Designing a minibinder against a STAS-like domain

How can a small helical protein grip a site that mixes positive charges, small polar residues, loop backbone and a few aromatic rings? Polar groups must give up water to meet a partner, so each contact has a price. The target here is a STAS-like domain-containing protein from Roseobacteraceae, and the binder has 64 residues.

Target sequence: MTDNEKEGALFLNIAEEYSAFPAGRYDEDGPNNGTKFRKELLLPRLLEAIDSGRKLVVSLDGLKSCGSSFLSSAFAGLITDEKISKSKVSRNLEIRNTQPQHERYKIAIIRHISAAGQ

Starting binder: SINLTEEEYEDIFDNILSILFILAEERGLSDIMKELEIVLHETGKFDEESIMKLVKIYEEIRRR

A model of the two together, with the target as the first chain:
């Protein structure tokens, strides 16, 4: 049993901590864009999870909408811009939803990560 | 002619929808916020028709 399993996961809820309607890729697209989210919230917390051998759970609960450009810049950008390997992302990042209407956003995130770097 | 996949329409729909929520919230247009929720709830297929529903709401926001 690893130390990560004993210490539990780190958490990040996009709707509560950032925006219920995240959109756009860069600051010129708006205040709730994916690059800002990645740099200010997602990356620091993911690096903490990686460094401590823990998972970061990103919750989609509470989202009213979610732009595809936001998801791409936030999550594929971990690989393309921040240079984190796909294997580290896979081991240390979990996307979670409790409502079926958010399932398609989880699928999109997985797709963006899988396609990154190709 | 150019045909988009449903996945490509979904991406466009989600990007537009998120922008409209931001615009409506910034303007305090609670009736538009409710209309956007209804359109999302009623969308069973992502196609040109679903996009045009969002465009009509955008034009309504512009007139206000």
């Amino acid at each position: 049993m690893t130390d990560n399993e004993k210490e539990g996961a780190l958490f990040l809820n996009i709707a509560e901590e950032y925006s219920a309607f995240p959109a756009g890729r860069y600051d010129e697209d708006g205040p709730n864009n994916g690059t800002k989210f990645r740099k200010e919230l997602l990356l620091p917390r993911l690096l903490e999870a990686i460094d401590s051998g823990r998972k970061l759970v990103v919750s989609l609960d509470g989202l009213k909408s979610c732009g595809s450009s936001f998801l791409s810049s936030a999550f594929a950008g971990l690989i393309t811009d921040e240079k984190i390997s796909k294997s580290k992302v896979s081991r240390n990042l979990e996307i979670r939803n409790t409502q079926p209407q958010h399932e398609r956003y989880k699928i999109a995130i997985i797709r963006h990560i899988s396609a990154a770097g190709q | 002619s150019i045909n988009l996949t449903e996945e490509e329409y979904e991406d466009i729909f989600d990007n537009i929808l998120s922008i409209l929520f931001i615009l409506a919230e910034e303007r305090g247009l609670s009736d538009i916020m409710k209309e956007l929720e209804i359109v999302l709830h009623e969308t069973g297929k992502f196609d040109e028709e679903s996009i045009m529903k969002l465009v009509k709401i955008y034009e309504e926001i512009r007139r206000r």

The structures and effects on binding below are a prediction model's presumably reasonable guesses, not measurements. Each variant is compared with the parent, the best design so far. Mutations are always in the binder, and target residues are marked as such. Both chains have an F21.

1. Problem: Binder F21, in helix 1, packs against target F21, K64 and S65, and M33, in helix 2, also touches target F21. Do F21→Q and M33→F together hurt predicted binding? Solution: Yes, severely. The model finds no reliable pose, so new contacts cannot be read. Losing one ring or crowding in another could be responsible, but the pair does not tell us which.

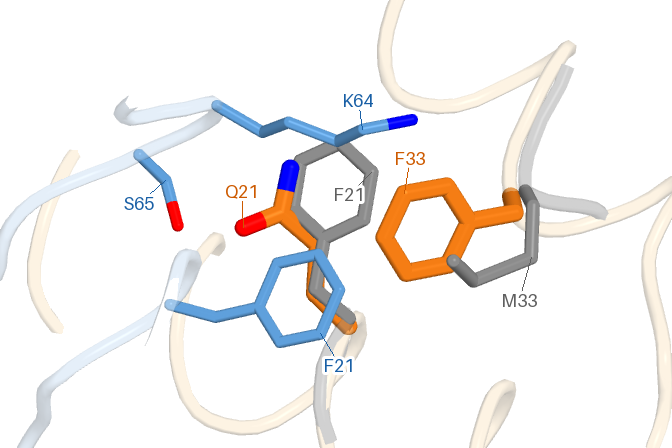
F21→Q and M33→F laid onto the parent's pose beside target F21, K64 and S65, with old side chains gray, new ones orange and target residues blue. These views use one predicted model apiece and draw its polar contacts as dashes; only those that persist from model to model count as bonds in the text.

2. Problem: I22, in helix 1, rests against target F21. Imagine a binder differing only by I22→Q. How would its predicted affinity compare? Solution: It is higher, and this variant becomes the parent. Q22 keeps the contact with target F21 and also reaches target P31. A longer side chain with a polar tip probably suits this loop surface.

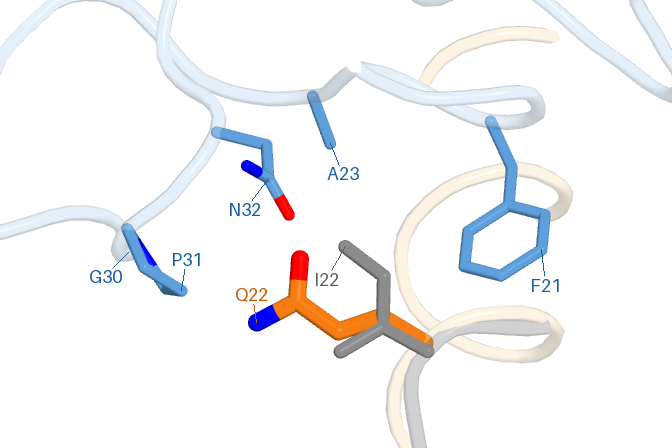
I22→Q with target F21, A23, P31 and N32.

3. Problem: D11, in helix 1, packs and hydrogen-bonds with target S68 and forms a salt bridge with target R111. F46, in a loop, lies against target R104. After D11→I and F46→Y, does predicted binding go down? Solution: Yes, steeply, and no dependable pose remains. Isoleucine cannot make aspartate's polar contacts, but this variant cannot apportion blame between the mutations.

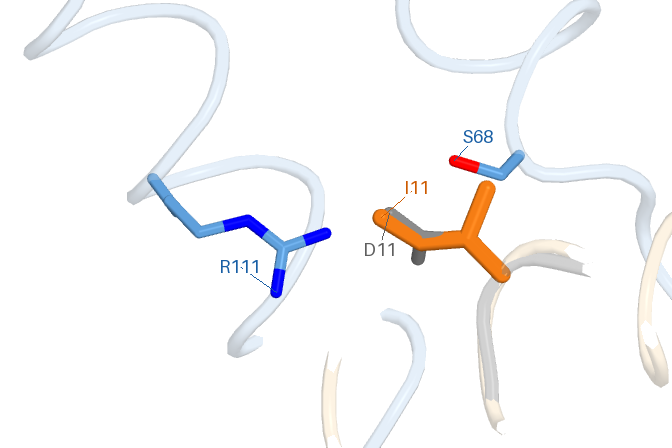
D11→I laid onto the parent's pose, with target S68 and R111.

4. Problem: Binder F21 sits against target F21, K64 and S65. Is F21→H predicted to harm or help the complex? Solution: Neither, so the parent stays. H21 keeps that packing and hydrogen-bonds to target S65. Binder S18 now packs against target C66 but loses its hydrogen bonds to target S65 and the backbone of target P22 and C66. A flat ring seems sufficient here, with gains and losses perhaps cancelling.

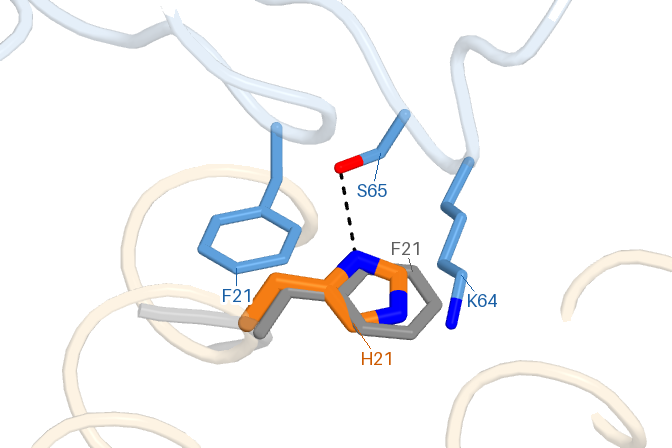
F21→H with target F21, K64 and S65.

5. Problem: E10, in helix 1, forms a salt bridge with target R104. What does E10→S do to predicted binding? Solution: Binding holds steady, and the parent is kept. S10 makes no lasting target contact. The bridge appears dispensable, perhaps because binder D14 also pairs with that arginine.

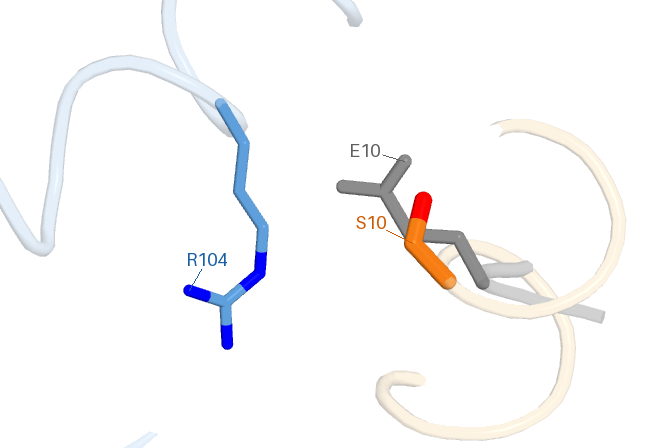
E10→S with target R104.

6. Problem: D11 engages target S68 and R111. Before ordering D11→S, should we expect it to hurt binding? Solution: No, the prediction is essentially neutral, and D11 stays. Serine gives up the salt bridge and the packing but still hydrogen-bonds to target S68, which may be the more useful contact. Elsewhere, binder Q22 gains a hydrogen bond to the target F21 backbone, and binder N15 loses one to target S69.

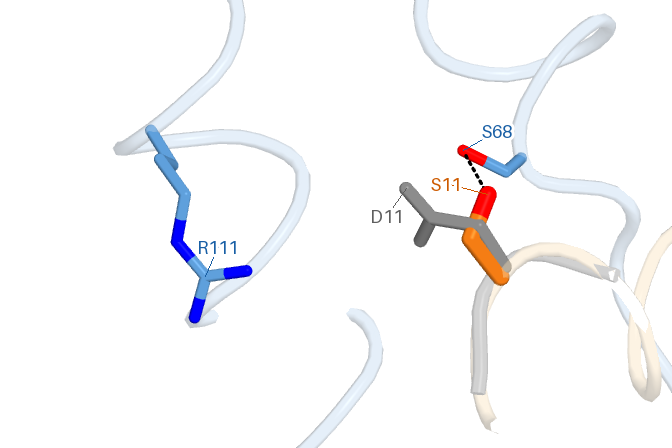
D11→S with target S68 and R111.

7. Problem: The ring of F46 packs against target R104. With F46→Y as the only difference, how would predicted affinity compare? Solution: It is far lower. Y46 hydrogen-bonds to the arginine instead of packing against it. The hydroxyl may pull the ring out of a favorable fit. This mutation alone could account for the loss in variant 3, though that does not clear D11→I.

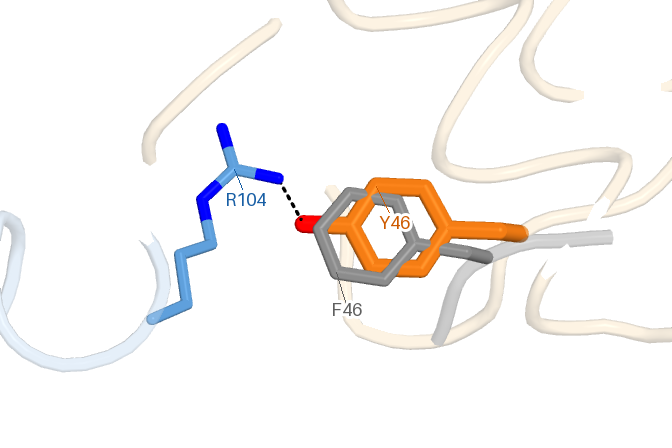
F46→Y with target R104.

8. Problem: N15, in helix 1, packs against target G67 and S68 and hydrogen-bonds to target S69 and the backbone of target S68 and S69. After N15→Q, does modelled binding fall? Solution: Yes, sharply. Q15 retains only the hydrogen bond to target S69. Binder S18 loses its bonds to the backbone of target C66 and G67, and binder M33 leaves target F21. The extra methylene probably overshoots a tight site and displaces its neighbors.

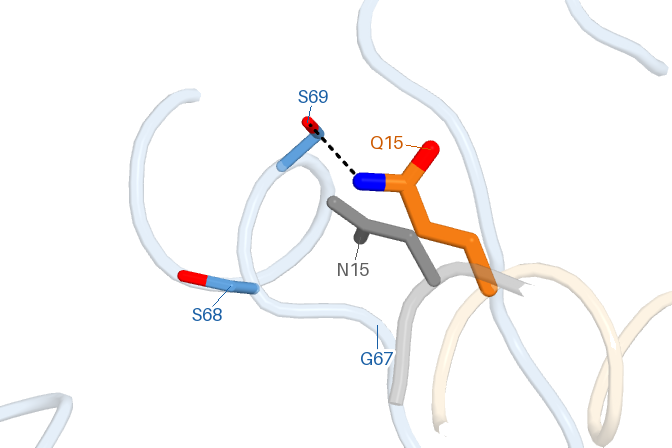
N15→Q with target G67, S68 and S69.

9. Problem: E25, in helix 1, packs against target F21. Is E25→L harmful or helpful in the modelled complex? Solution: Very harmful. L25 still touches the same ring, so the contacts do not explain the loss. Glutamate's charge or unbranched shape may matter.

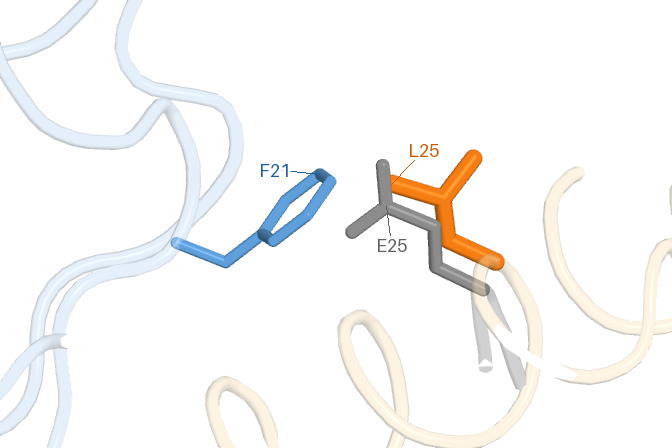
E25→L with target F21.

10. Problem: E10 pairs with target R104. What does E10→D do to predicted binding? Solution: It weakens it greatly. D10 has no steady target contact, but neither does the harmless serine of variant 5, so the missing bridge is not an adequate explanation. Aspartate is a poor helix former and holds its charge near the backbone, which might be awkward close to the acidic E7 and D14 of the binder.

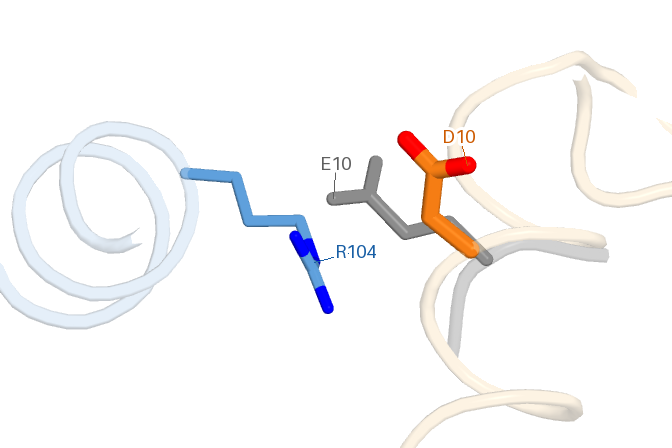
E10→D with target R104.

11. Problem: D11 makes polar contacts with target S68 and R111. Would ordering D11→L mean giving up predicted binding? Solution: Yes, a great deal. L11 only packs against target S68, and binder N15 loses a hydrogen bond to target S69. The tolerated serine also loses that bond and the salt bridge, so the likelier causes are leucine's bulk and its inability to hydrogen-bond to target S68.

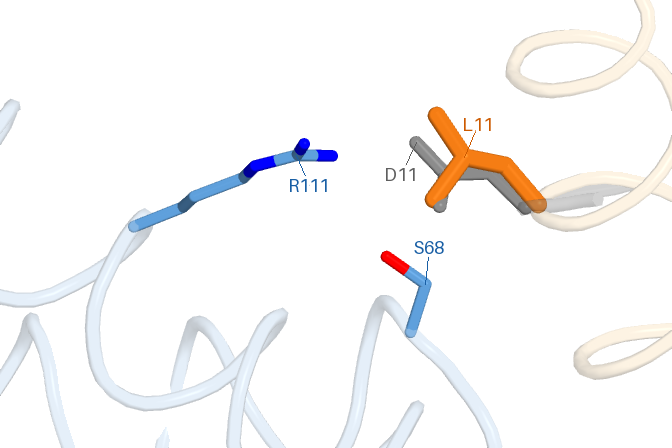
D11→L with target S68 and R111.

12. Problem: L40, in helix 2, only grazes target K64 and R104. Picture the parent with L40→M alone. How would computed affinity compare? Solution: It is lower. M40 packs against target K64, Q101 and Y105, while binder M33 loses touch with target F21. The longer side chain may shift how helix 2 sits, offsetting its added contacts.

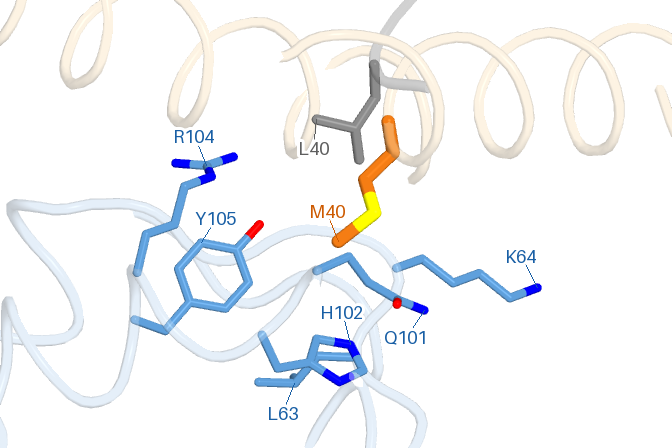
L40→M with target K64, Q101, R104 and Y105.

13. Problem: D14, in helix 1, forms a salt bridge with target R104. Does predicted binding drop after D14→G? Solution: Yes, drastically, with no trustworthy pose left. Glycine both removes the charge and tends to loosen a helix, and either effect could be the cause.

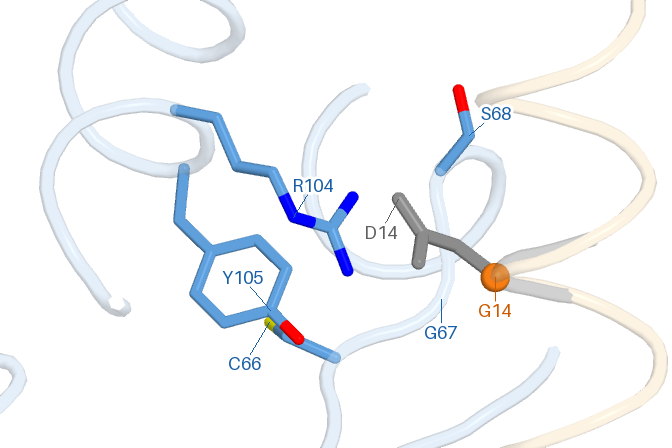
D14→G laid onto the parent's pose, with target G67, S68, R104 and Y105.

14. Problem: I19, in helix 1, just brushes target A23, and G44, in a loop, has no steady target contact. Are I19→S and G44→K together predicted to harm or help? Solution: They help, and both pass into the new parent. S19 still only brushes target A23, and K44 finds no steady partner, so contacts do not explain the gain. The effect may lie within the binder, and neither mutation can be credited alone.

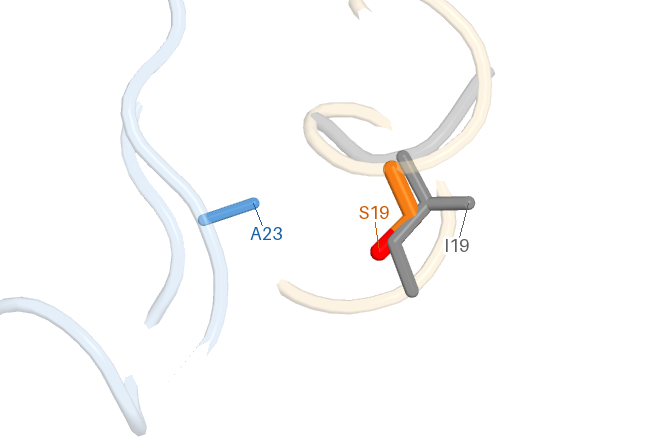
I19→S with target A23.

15. Problem: In this parent, F46 still packs against target R104. What does F46→Y do to predicted binding now? Solution: It weakens it greatly, as in variant 7. Y46 again trades packing for a hydrogen bond. Binder N15 gains packing against target G67, and binder Q22 a bond to the target F21 backbone, but these do not compensate. The repeat supports a preference for the plain ring.

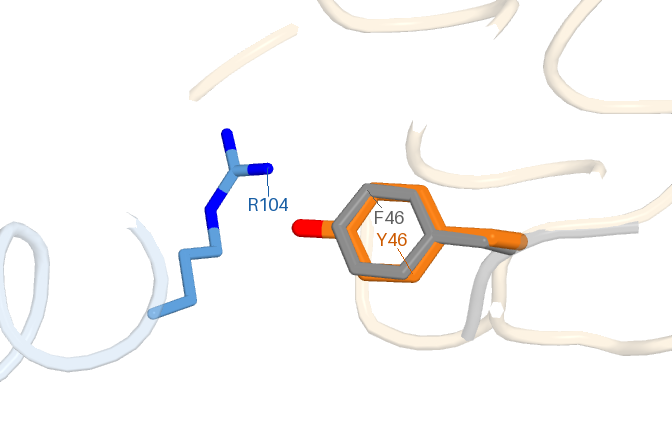
F46→Y with target R104.

16. Problem: E37, in helix 2, forms a salt bridge with target K64. Before E37→D goes on an order sheet, is it expected to hurt binding? Solution: No, it is about neutral, and E37 stays. D37 keeps the bridge, and binder Q22 gains a hydrogen bond to the target F21 backbone. The flexible lysine can probably reach either acid.

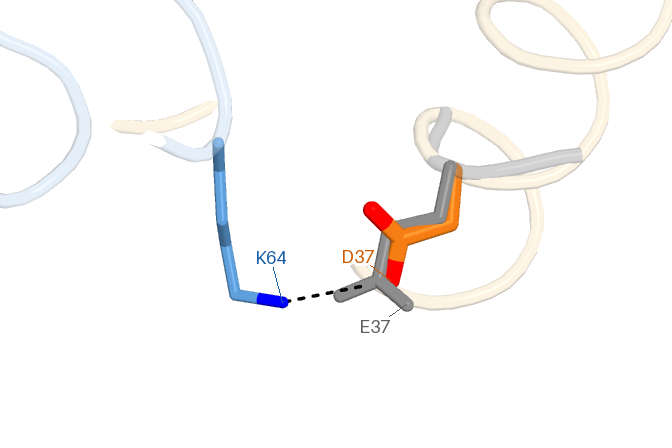
E37→D with target K64.

17. Problem: N15 packs against target S68 and hydrogen-bonds to target S69 and the backbone of both serines. How would predicted affinity compare with N15→D alone? Solution: It is higher, giving a new parent. D15 keeps those contacts and adds packing against target S69. These serines lie where a target loop gives way to a helix, and the free backbone NH groups at a helix start often welcome a carboxylate. Unlike glutamine, aspartate also preserves the length that appears to fit.

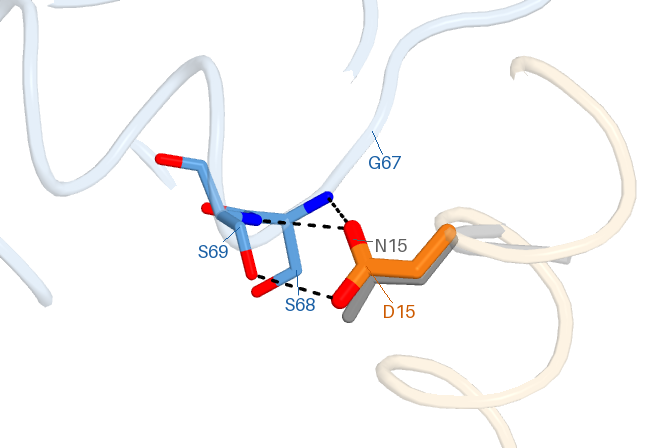
N15→D with target G67, S68 and S69.

18. Problem: E10 pairs with target R104, and M33 packs against target F21. After E10→S and M33→A, does modelled binding go down? Solution: No, it stays level, and the parent is retained. Neither new residue holds a target contact. Since E10→S alone is neutral in variant 5, the methionine's packing probably contributes little as well.

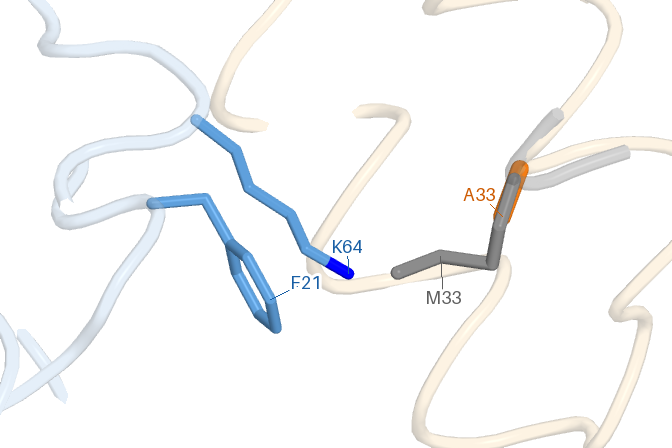
M33→A with target F21 and K64.

19. Problem: I2, in the binder's N-terminal loop, makes no steady target contact. Is I2→L predicted to be harmful or helpful? Solution: Neither, so I2 stays. L2 also makes no steady contact, and exchanging similar side chains away from the interface presumably changes little.

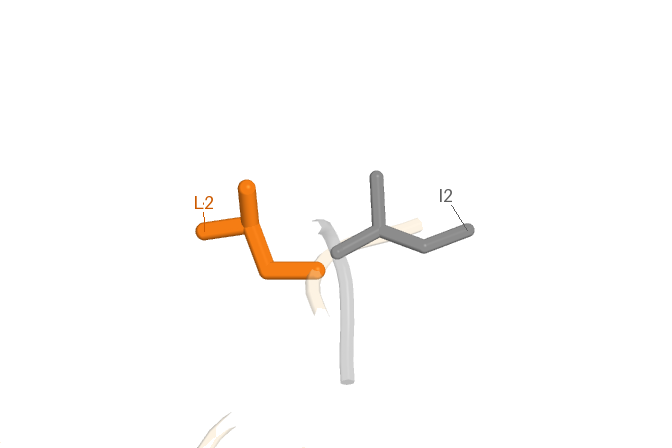
I2→L, with no target residue near enough to draw.

The best design is variant 17, which carries N15→D, I19→S, I22→Q and G44→K. Its predicted binding is far better than that of the starting binder, and its interface is modelled with confidence.

Final binder: SINLTEEEYEDIFDDILSSLFQLAEERGLSDIMKELEIVLHETKKFDEESIMKLVKIYEEIRRR

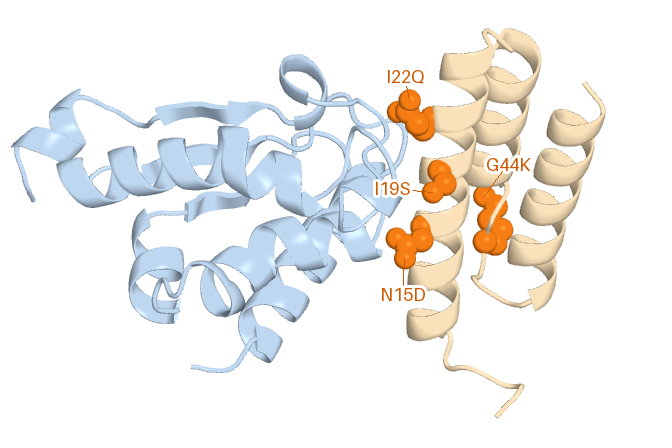
The final complex, with the target pale blue, the binder pale orange and side chains that differ from the start as orange spheres.

What does this target want? The predictions favor a helix that presents short polar side chains to target residues 65 to 69. Binder position 15 does best with aspartate, and position 11 accepts aspartate or serine, both of which hydrogen-bond to target S68. Binder S18 bonds to target S65 and nearby loop backbone, though it is never mutated.

Around target F21, the predictions favor a ring at binder position 21, either phenylalanine or histidine, with glutamate at 25 and glutamine at 22. In the final model, Q22 also hydrogen-bonds to target N32. At target R104, they favor keeping binder D14 and F46, while target K64 accepts either acid at binder position 37. Binder E7 pairs with target R111 but is untested. The contacts of binder E10 and M33 look expendable, and S19 and K44 are supported only as a pair.

The predictions argue against aspartate at binder position 10, leucine at 11 or 25, glycine at 14, glutamine at 15, methionine at 40 and tyrosine at 46. On this surface, the length and shape of a side chain seem to matter more than simply adding contacts.